# Fitting a minibinder to the active-site edge of thioredoxin

How does a small protein grip a surface that mixes an exposed aromatic ring, opposite charges and loop backbone in need of hydrogen bonds? That is the problem posed by this site on thioredoxin from Pseudomonadota, a protein that reduces disulfides through a pair of cysteines.

The target sequence is: MTDSMLITCPHCHRKNRLPVERLSANPQCGACKQSLFNGKPLALTSAQFAKHSSADLPLVIDFWASWCGPCQQFAPVFEQAASRAEPRARLIKIDTEAAPDLAARFAIRSIPTLLILHHGKEIARLNGAMPAQEFERWLLTNLPAL

The 75-residue starting binder is: QVRLRVTPRGSLALAERDGRSFLRFSDASGRSAVSPDAFDRPISDEELDALVRRVEEALDRGEDAADVLARLARQ

Predicted starting complex, target first:
């Protein structure tokens, strides 16, 4: 049984070690003092992504592009899910135009593509935009327990 | 959903505008080009894969992405 987790700060990207039972207590980053969970998806560069993917929190990733109509339709669904998913997962947005290396690494062949990553392993993948209830059900089904 | 294919040189996608599909290529630096002509028929996944290979080969020869997309979309 693991008693603590490494959580990467969404603001300064420094890792913070916390007891698992403290995740729900509005923890703050030891370095920058901002909340580790702010209820919003996090847009990351490739370099920043590496800092989050090497930590312990499951990542839910929306691969998208600004010219993609269905991606834009899904964006508010993804936005609204972040506060309900935290602290169980970090919701991440990866712009495939800005991070083509990440799109290649994960073999993204259509957008939007949703991917759950945990400890470097792909747990689940889903192609296409979906309504909020369907997305919530997918998260509940596929996110690992902490 | 929108289909795309990512390569070491960038990505090729079928971008929709006014119900028509155009080729869009975005390179690793963030520059993009869109074909001036749309396809007037559906493009299969196999055809998209072939278009990706043709784009890559042309870029390897030093051709301009916009010119390549214009040529491919006319065919």
């Amino acid at each position: 049984m693991t008693d603590s987790m490494l959580i990467t700060c969404p603001h300064c990207h420094r890792k913070n070690r916390l007891p698992v039972e403290r995740l729900s207590a509005n923890p703050q980053c030891g370095a920058c003092k901002q909340s580790l969970f702010n209820g919003k998806p996090l847009a990351l560069t490739s370099a920043q992504f590496a800092k989050h993917s090497s930590a312990d929190l499951p990542l839910v990733i929306d691969f998208w592009a600004s010219w993609c109509g269905p991606c834009q339709q899904f964006a508010p669904v993804f936005e609204q899910a972040a506060s309900r998913a935290e602290p169980r997962a970090r919701l991440i947005k990866i712009d495939t135009e800005a991070a083509p290396d990440l799109a290649a690494r994960f073999a993204i062949r259509s957008i939007p593509t949703l991917l759950i990553l945990h400890h470097g392993k792909e747990i689940a993948r889903l192609n296409g935009a979906m309504p909020a209830q369907e997305f919530e059900r997918w998260l509940l089904t596929n996110l690992p327990a902490l | 959903q929108v289909r795309l294919r990512v390569t070491p040189r960038g990505s090729l996608a079928l971008a929709e505008r006014d119900g028509r599909s155009f080729l869009r290529f975005s390179d690793a630096s963030g520059r993009s080009a869109v074909s001036p002509d749309a396809f007037d028929r559906p493009i299969s996944d196999e055809e998209l894969d072939a278009l990706v290979r043709r784009v890559e080969e042309a870029l390897d020869r030093g051709e301009d992405a916009a010119d390549v997309l214009a040529r491919l979309a006319r065919q």

All structures here are computed, and every verdict on binding comes from a prediction, with nothing measured.

At the start, the binder's first strand runs along a target loop, with V2 and L4 forming backbone hydrogen bonds to the target's I111 and R109. The binder's A13 and R24 lie against the target's W67. Salt bridges join binder R24 to target E97 and binder D49 to target R109. Each candidate is built from, and compared with, the best design so far, called the reference.

## 1. What does L4F do in the first strand?

L4F is predicted to be neutral. Leucine touches the target's S110 and I111, while phenylalanine also reaches T96, I108 and R109 and preserves the backbone hydrogen bond. There seems to be room for a ring, but no reward for it, so the starting design remains the reference.

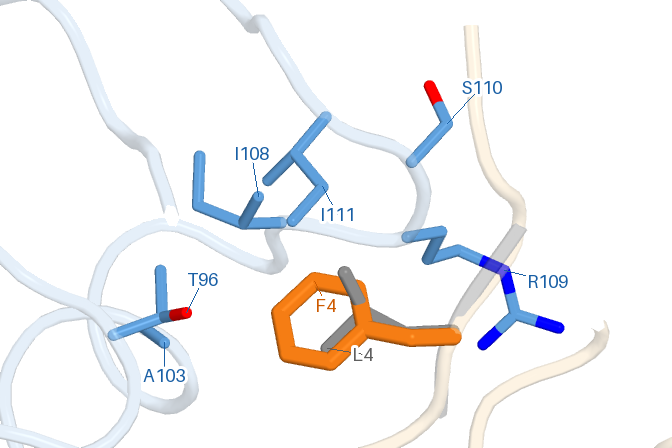
L4F beside target T96, I108 and R109 to I111, with the old side chain gray, the new one orange and target residues blue. Each close-up shows one of several predicted models, with close polar atoms joined by dashes; some don't hold up in repeat predictions, and the text doesn't count them.

## 2. Does F25W matter in the third strand?

With F25W, the candidate is expected to be a stronger binder, and it becomes the reference. Neither ring makes lasting contact with the target, so the interface offers no direct explanation. Tryptophan might steady the strand carrying the binder's R24 and S26, though that is conjecture.

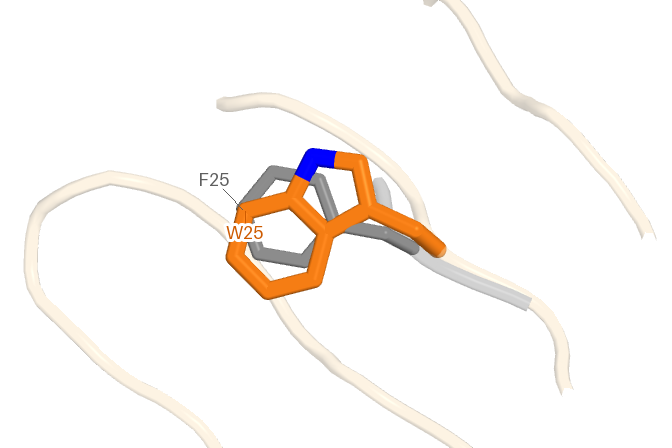
F25W, with no target residue near enough to be drawn.

## 3. What follows from the charge reversal R3E?

R3E is predicted to be strongly deleterious and is discarded. Both side chains only graze the target's R109 and S110, although the binder's L4 now loses touch with S110. Glutamate might look like a natural neighbor for R109, yet no salt bridge appears. These small contact changes hardly account for so large a drop.

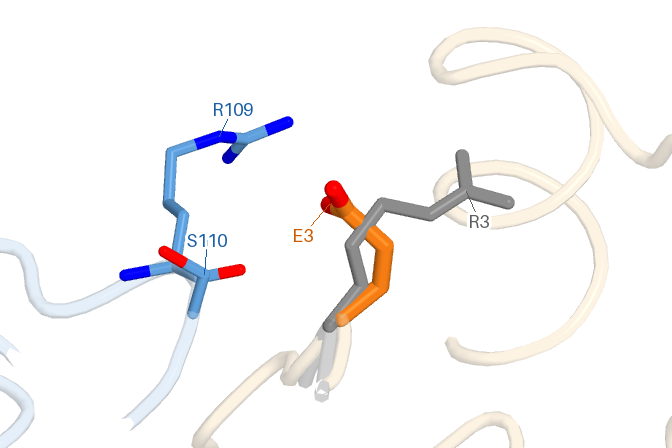
R3E near target R109 and S110.

## 4. How do Q1H and R3K fare together?

Q1H with R3K is expected to give a weaker binder, leaving the reference unchanged. Histidine still touches the target's S110 but lacks glutamine's hydrogen bond to it, while lysine is as peripheral as arginine was. The binder's L4 also trades S110 and I111 for T96. The strand may sit less well, but either substitution could be responsible.

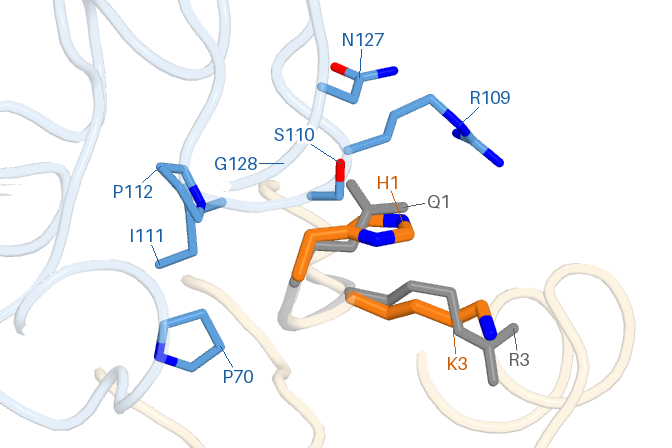
Q1H and R3K with target P70, R109 to P112, N127 and G128.

## 5. What happens with Q1K and R5E?

Combining Q1K and R5E is predicted to be highly deleterious, and the pair is dropped. In the reference, Q1 hydrogen-bonds to the target's S110, and R5 rests against the target's R109 despite their shared charge. The candidate cannot be placed reliably on the target, so there are no new contacts to read. Removing the apparent repulsion is not enough in this combination.

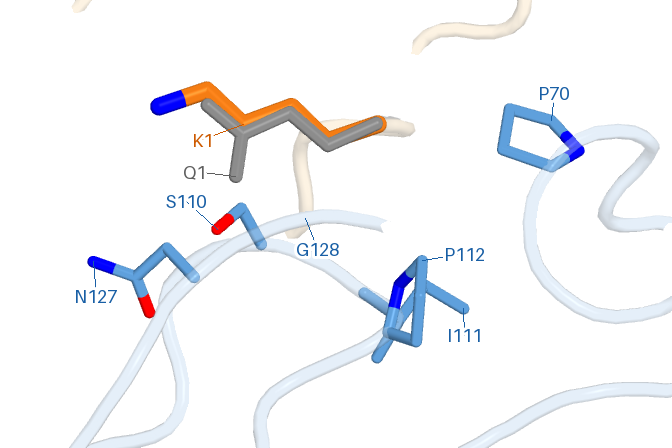
Q1K with target P70, S110 to P112, N127 and G128.

## 6. What about the hydrophobic pair R3L and R5M?

R3L plus R5M yields what is expected to be a much weaker binder, again without a dependable binding geometry. The pair removes both arginines from the strand beside the target's R109. Their long, polar side chains may help that strand stay in position, but their roles cannot be separated here. The reference keeps both.

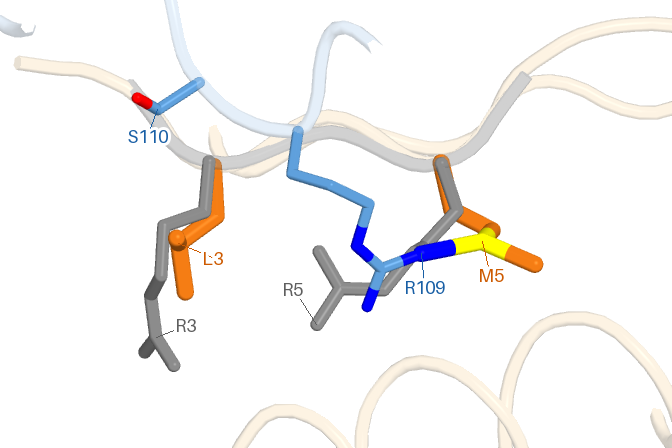
R3L and R5M near target R109 and S110.

## 7. How do the amides of L4N and R5Q suit this strand?

Together, L4N and R5Q are predicted to be severely deleterious and are not kept. The reference uses L4 for a backbone hydrogen bond to the target's R109, and R5 for side-chain contact with it. No trustworthy complex emerges for the candidate. Asparagine is small, polar and poor at forming strands, which could matter, as could the loss of R5.

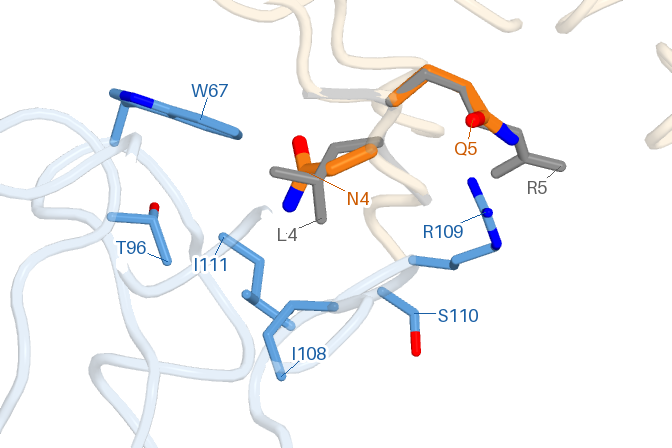
L4N and R5Q, laid onto the earlier design's pose, with target W67, T96 and I108 to I111.

## 8. What does trimming a side chain with V6A do?

V6A is predicted to be beneficial and joins F25W in the reference. Valine touches P100 and A104 on a target helix. Alanine meets A103 and A104 instead, and the binder's loop residue A28 gains contact with P100. A lone methyl group plausibly lets the binder settle closer to this helix.

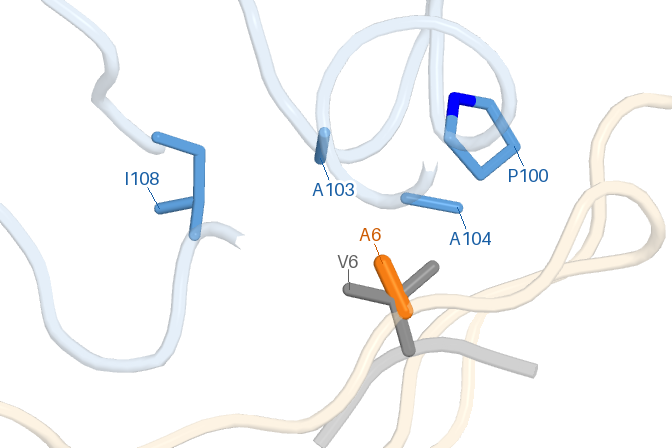
V6A facing target P100, A103, A104 and I108.

## 9. How does the design respond to A15W and R24A?

The candidate carrying A15W and R24A is expected to be a far weaker binder and is set aside. In the reference, both positions touch the target's W67, and R24 also pairs with E97. Alanine cannot make that salt bridge, and tryptophan may crowd W67. With the candidate's placement uncertain, neither explanation can be confirmed.

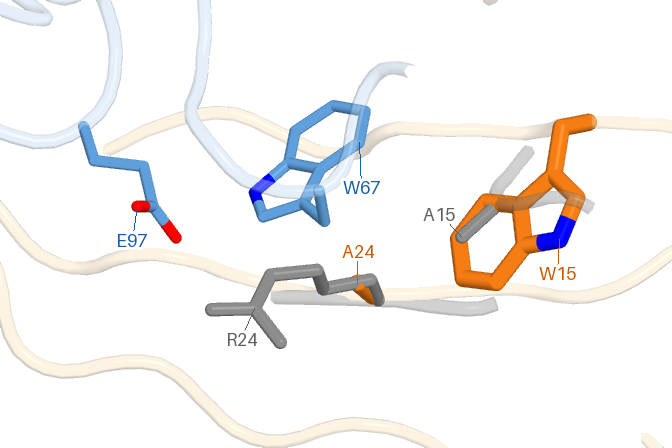
A15W and R24A beside target W67 and E97.

## 10. What comes of Q1N with A6V?

Q1N and A6V are jointly predicted to be deleterious, so the reference stands. In this reference, Q1 only brushes the target's P70 and I111, whereas asparagine hydrogen-bonds to the backbone of G128. Valine adds P100 to alanine's contacts, but the binder's A28 loses it. This mirrors candidate 8 and suggests valine is the liability, although asparagine may contribute.

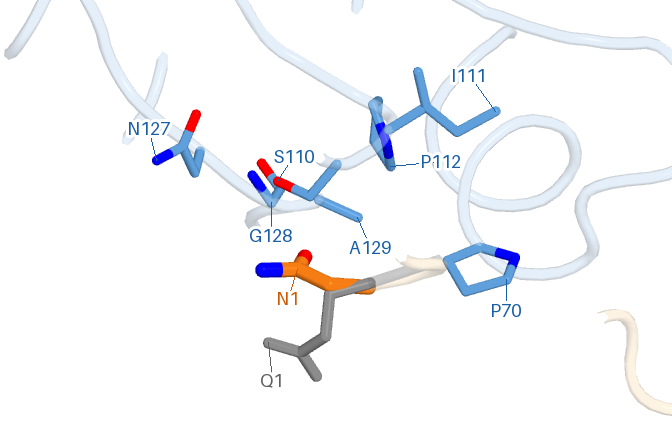
Q1N with target P70, S110 to P112 and N127 to A129.

## 11. What do A13Y and A15Q do in the second strand?

A13Y with A15Q is expected to make a stronger binder, and both enter the reference. Each alanine touches only the target's W67. Glutamine preserves that contact, while tyrosine extends to E97 and I111 and hydrogen-bonds to T96 and the backbone of E97. A ring tipped with a hydroxyl suits this partly greasy, partly polar patch. The contacts point to tyrosine, but neither substitution is tested alone.

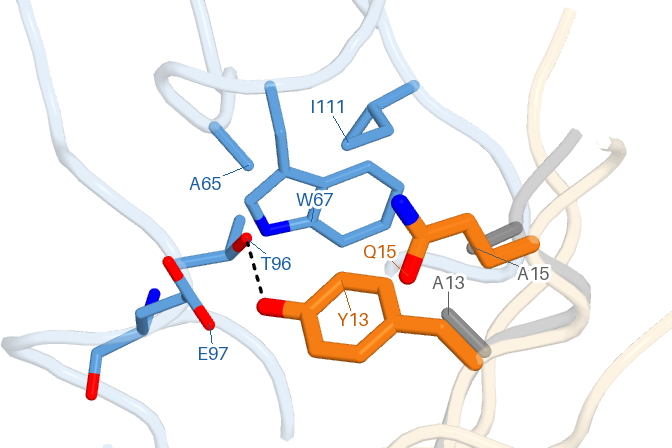
A13Y and A15Q among target A65, W67, T96, E97 and I111.

## 12. Where do A6E and Q15N lead?

The pairing of A6E and Q15N is predicted to be deleterious and goes no further. Asparagine still touches the target's W67, as glutamine does. Glutamate adds P100 to the A103 and A104 contacts, while the binder's A28 again loses P100. A long, charged side chain seems ill suited to this nonpolar spot, though shortening residue 15 may also count.

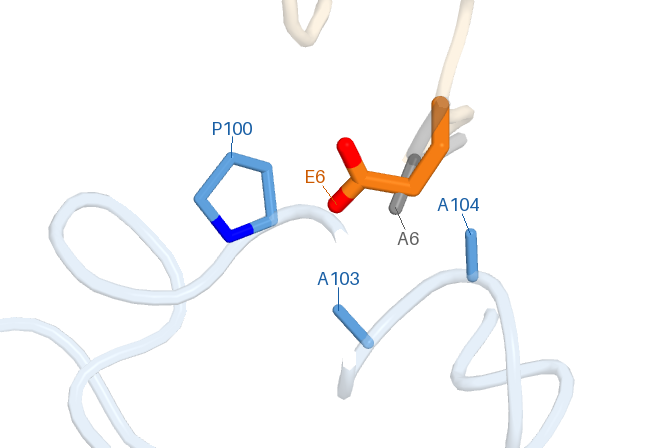
A6E against target P100, A103 and A104.

## 13. Does the flexible side chain of L4M make a difference?

L4M is predicted to be neutral, so leucine stays. Methionine retains the current contacts with the target's I108, R109 and S110, keeps the backbone hydrogen bond and adds T96. As with phenylalanine, a different sizable hydrophobic residue appears to do the same job.

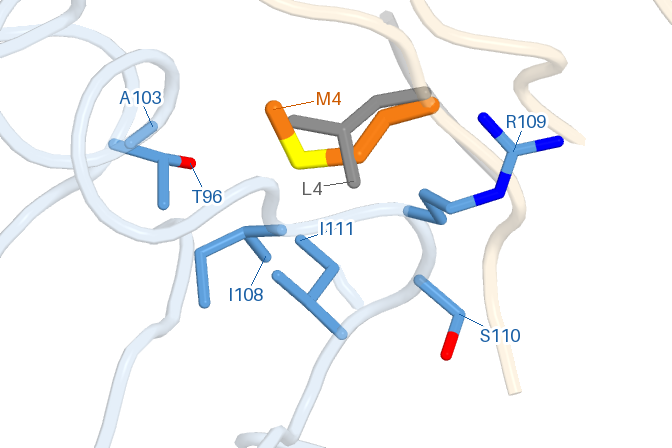
L4M beside target T96, A103 and I108 to I111.

## 14. What is the effect of A6L?

A6L is expected to produce a weaker binder, and the reference keeps alanine. Leucine touches the same target residues, A103 and A104, but the contact between binder A28 and target P100 disappears. Valine, glutamate and leucine all coincide with that loss, which suggests that size is the problem whatever the polarity.

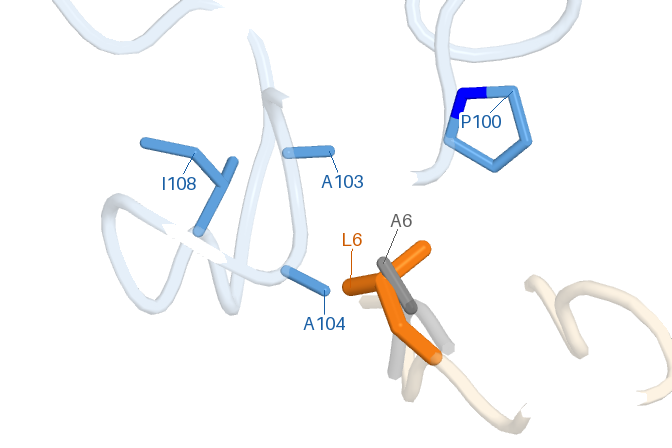
A6L facing target P100, A103, A104 and I108.

## 15. How do V2W and R24L play out?

V2W combined with R24L is predicted to be strongly deleterious, and neither is adopted. Tryptophan keeps valine's contacts with the target's W67, C68 and I111, including the backbone hydrogen bond. Leucine still meets W67 but cannot form the salt bridge to E97, and the binder's Q15 loses W67. The missing charge pair is a likely cause, as in candidate 9, though the bulk at position 2 may share the blame.

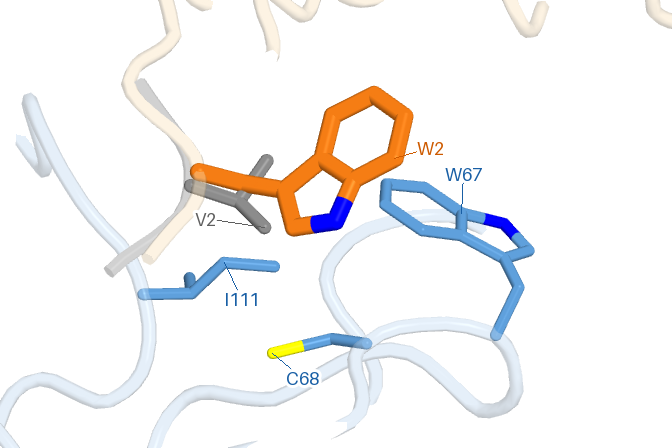
V2W beside target W67, C68 and I111.

## 16. What happens when V2G and L4S shrink the strand's side chains?

With V2G and L4S, the design is expected to be a much weaker binder, and the reference is retained. V2 and L4 both hydrogen-bond to the target's backbone and supply hydrophobic contacts. Glycine and serine could in principle make the same backbone bonds, but no credible bound arrangement is found. The side chains probably help hold the strand in register.

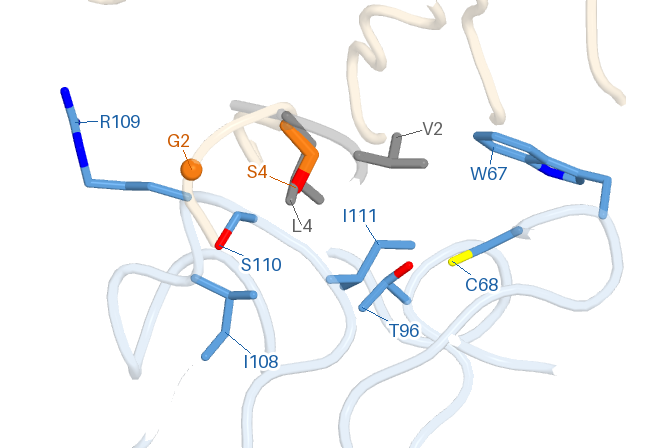
V2G and L4S, laid onto the earlier design's pose, with target W67, C68, T96 and I108 to I111.

## What does this target want from a binder?

The best design carries V6A, A13Y, A15Q and F25W. It is expected to be a far stronger binder than the starting design, and its interface is predicted with confidence.

Its sequence is: QVRLRATPRGSLYLQERDGRSFLRWSDASGRSAVSPDAFDRPISDEELDALVRRVEEALDRGEDAADVLARLARQ

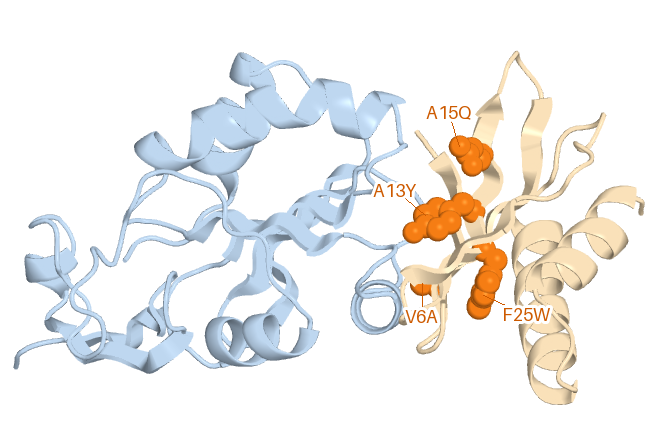
The final complex, with the target pale blue, the binder pale orange and side chains that differ from the start as orange spheres.

The predictions favor a binder strand that pairs with the backbone of the target's R109 and I111, using valine at position 2 and leucine, methionine or phenylalanine at position 4. They favor alanine at position 6, which appears to let binder A28 reach target P100. Around the target's W67, T96 and E97, they prefer side chains that combine packing with polar bonds: the Y13 and Q15 pair, and R24 with its salt bridge. The binder's S11 and S26 add hydrogen bonds and D49 pairs with target R109, though none is varied. W25 is favored for reasons the contacts do not reveal.

The same predictions argue against bulk at position 6, glutamate at position 3, and combinations that put small or polar residues at positions 2 and 4. Every candidate that replaces the binder's Q1, R3, R5 or R24 is expected to bind more weakly, although only R3 is changed alone. Keeping them is the cautious choice, even where an arginine sits beside a like charge on the target.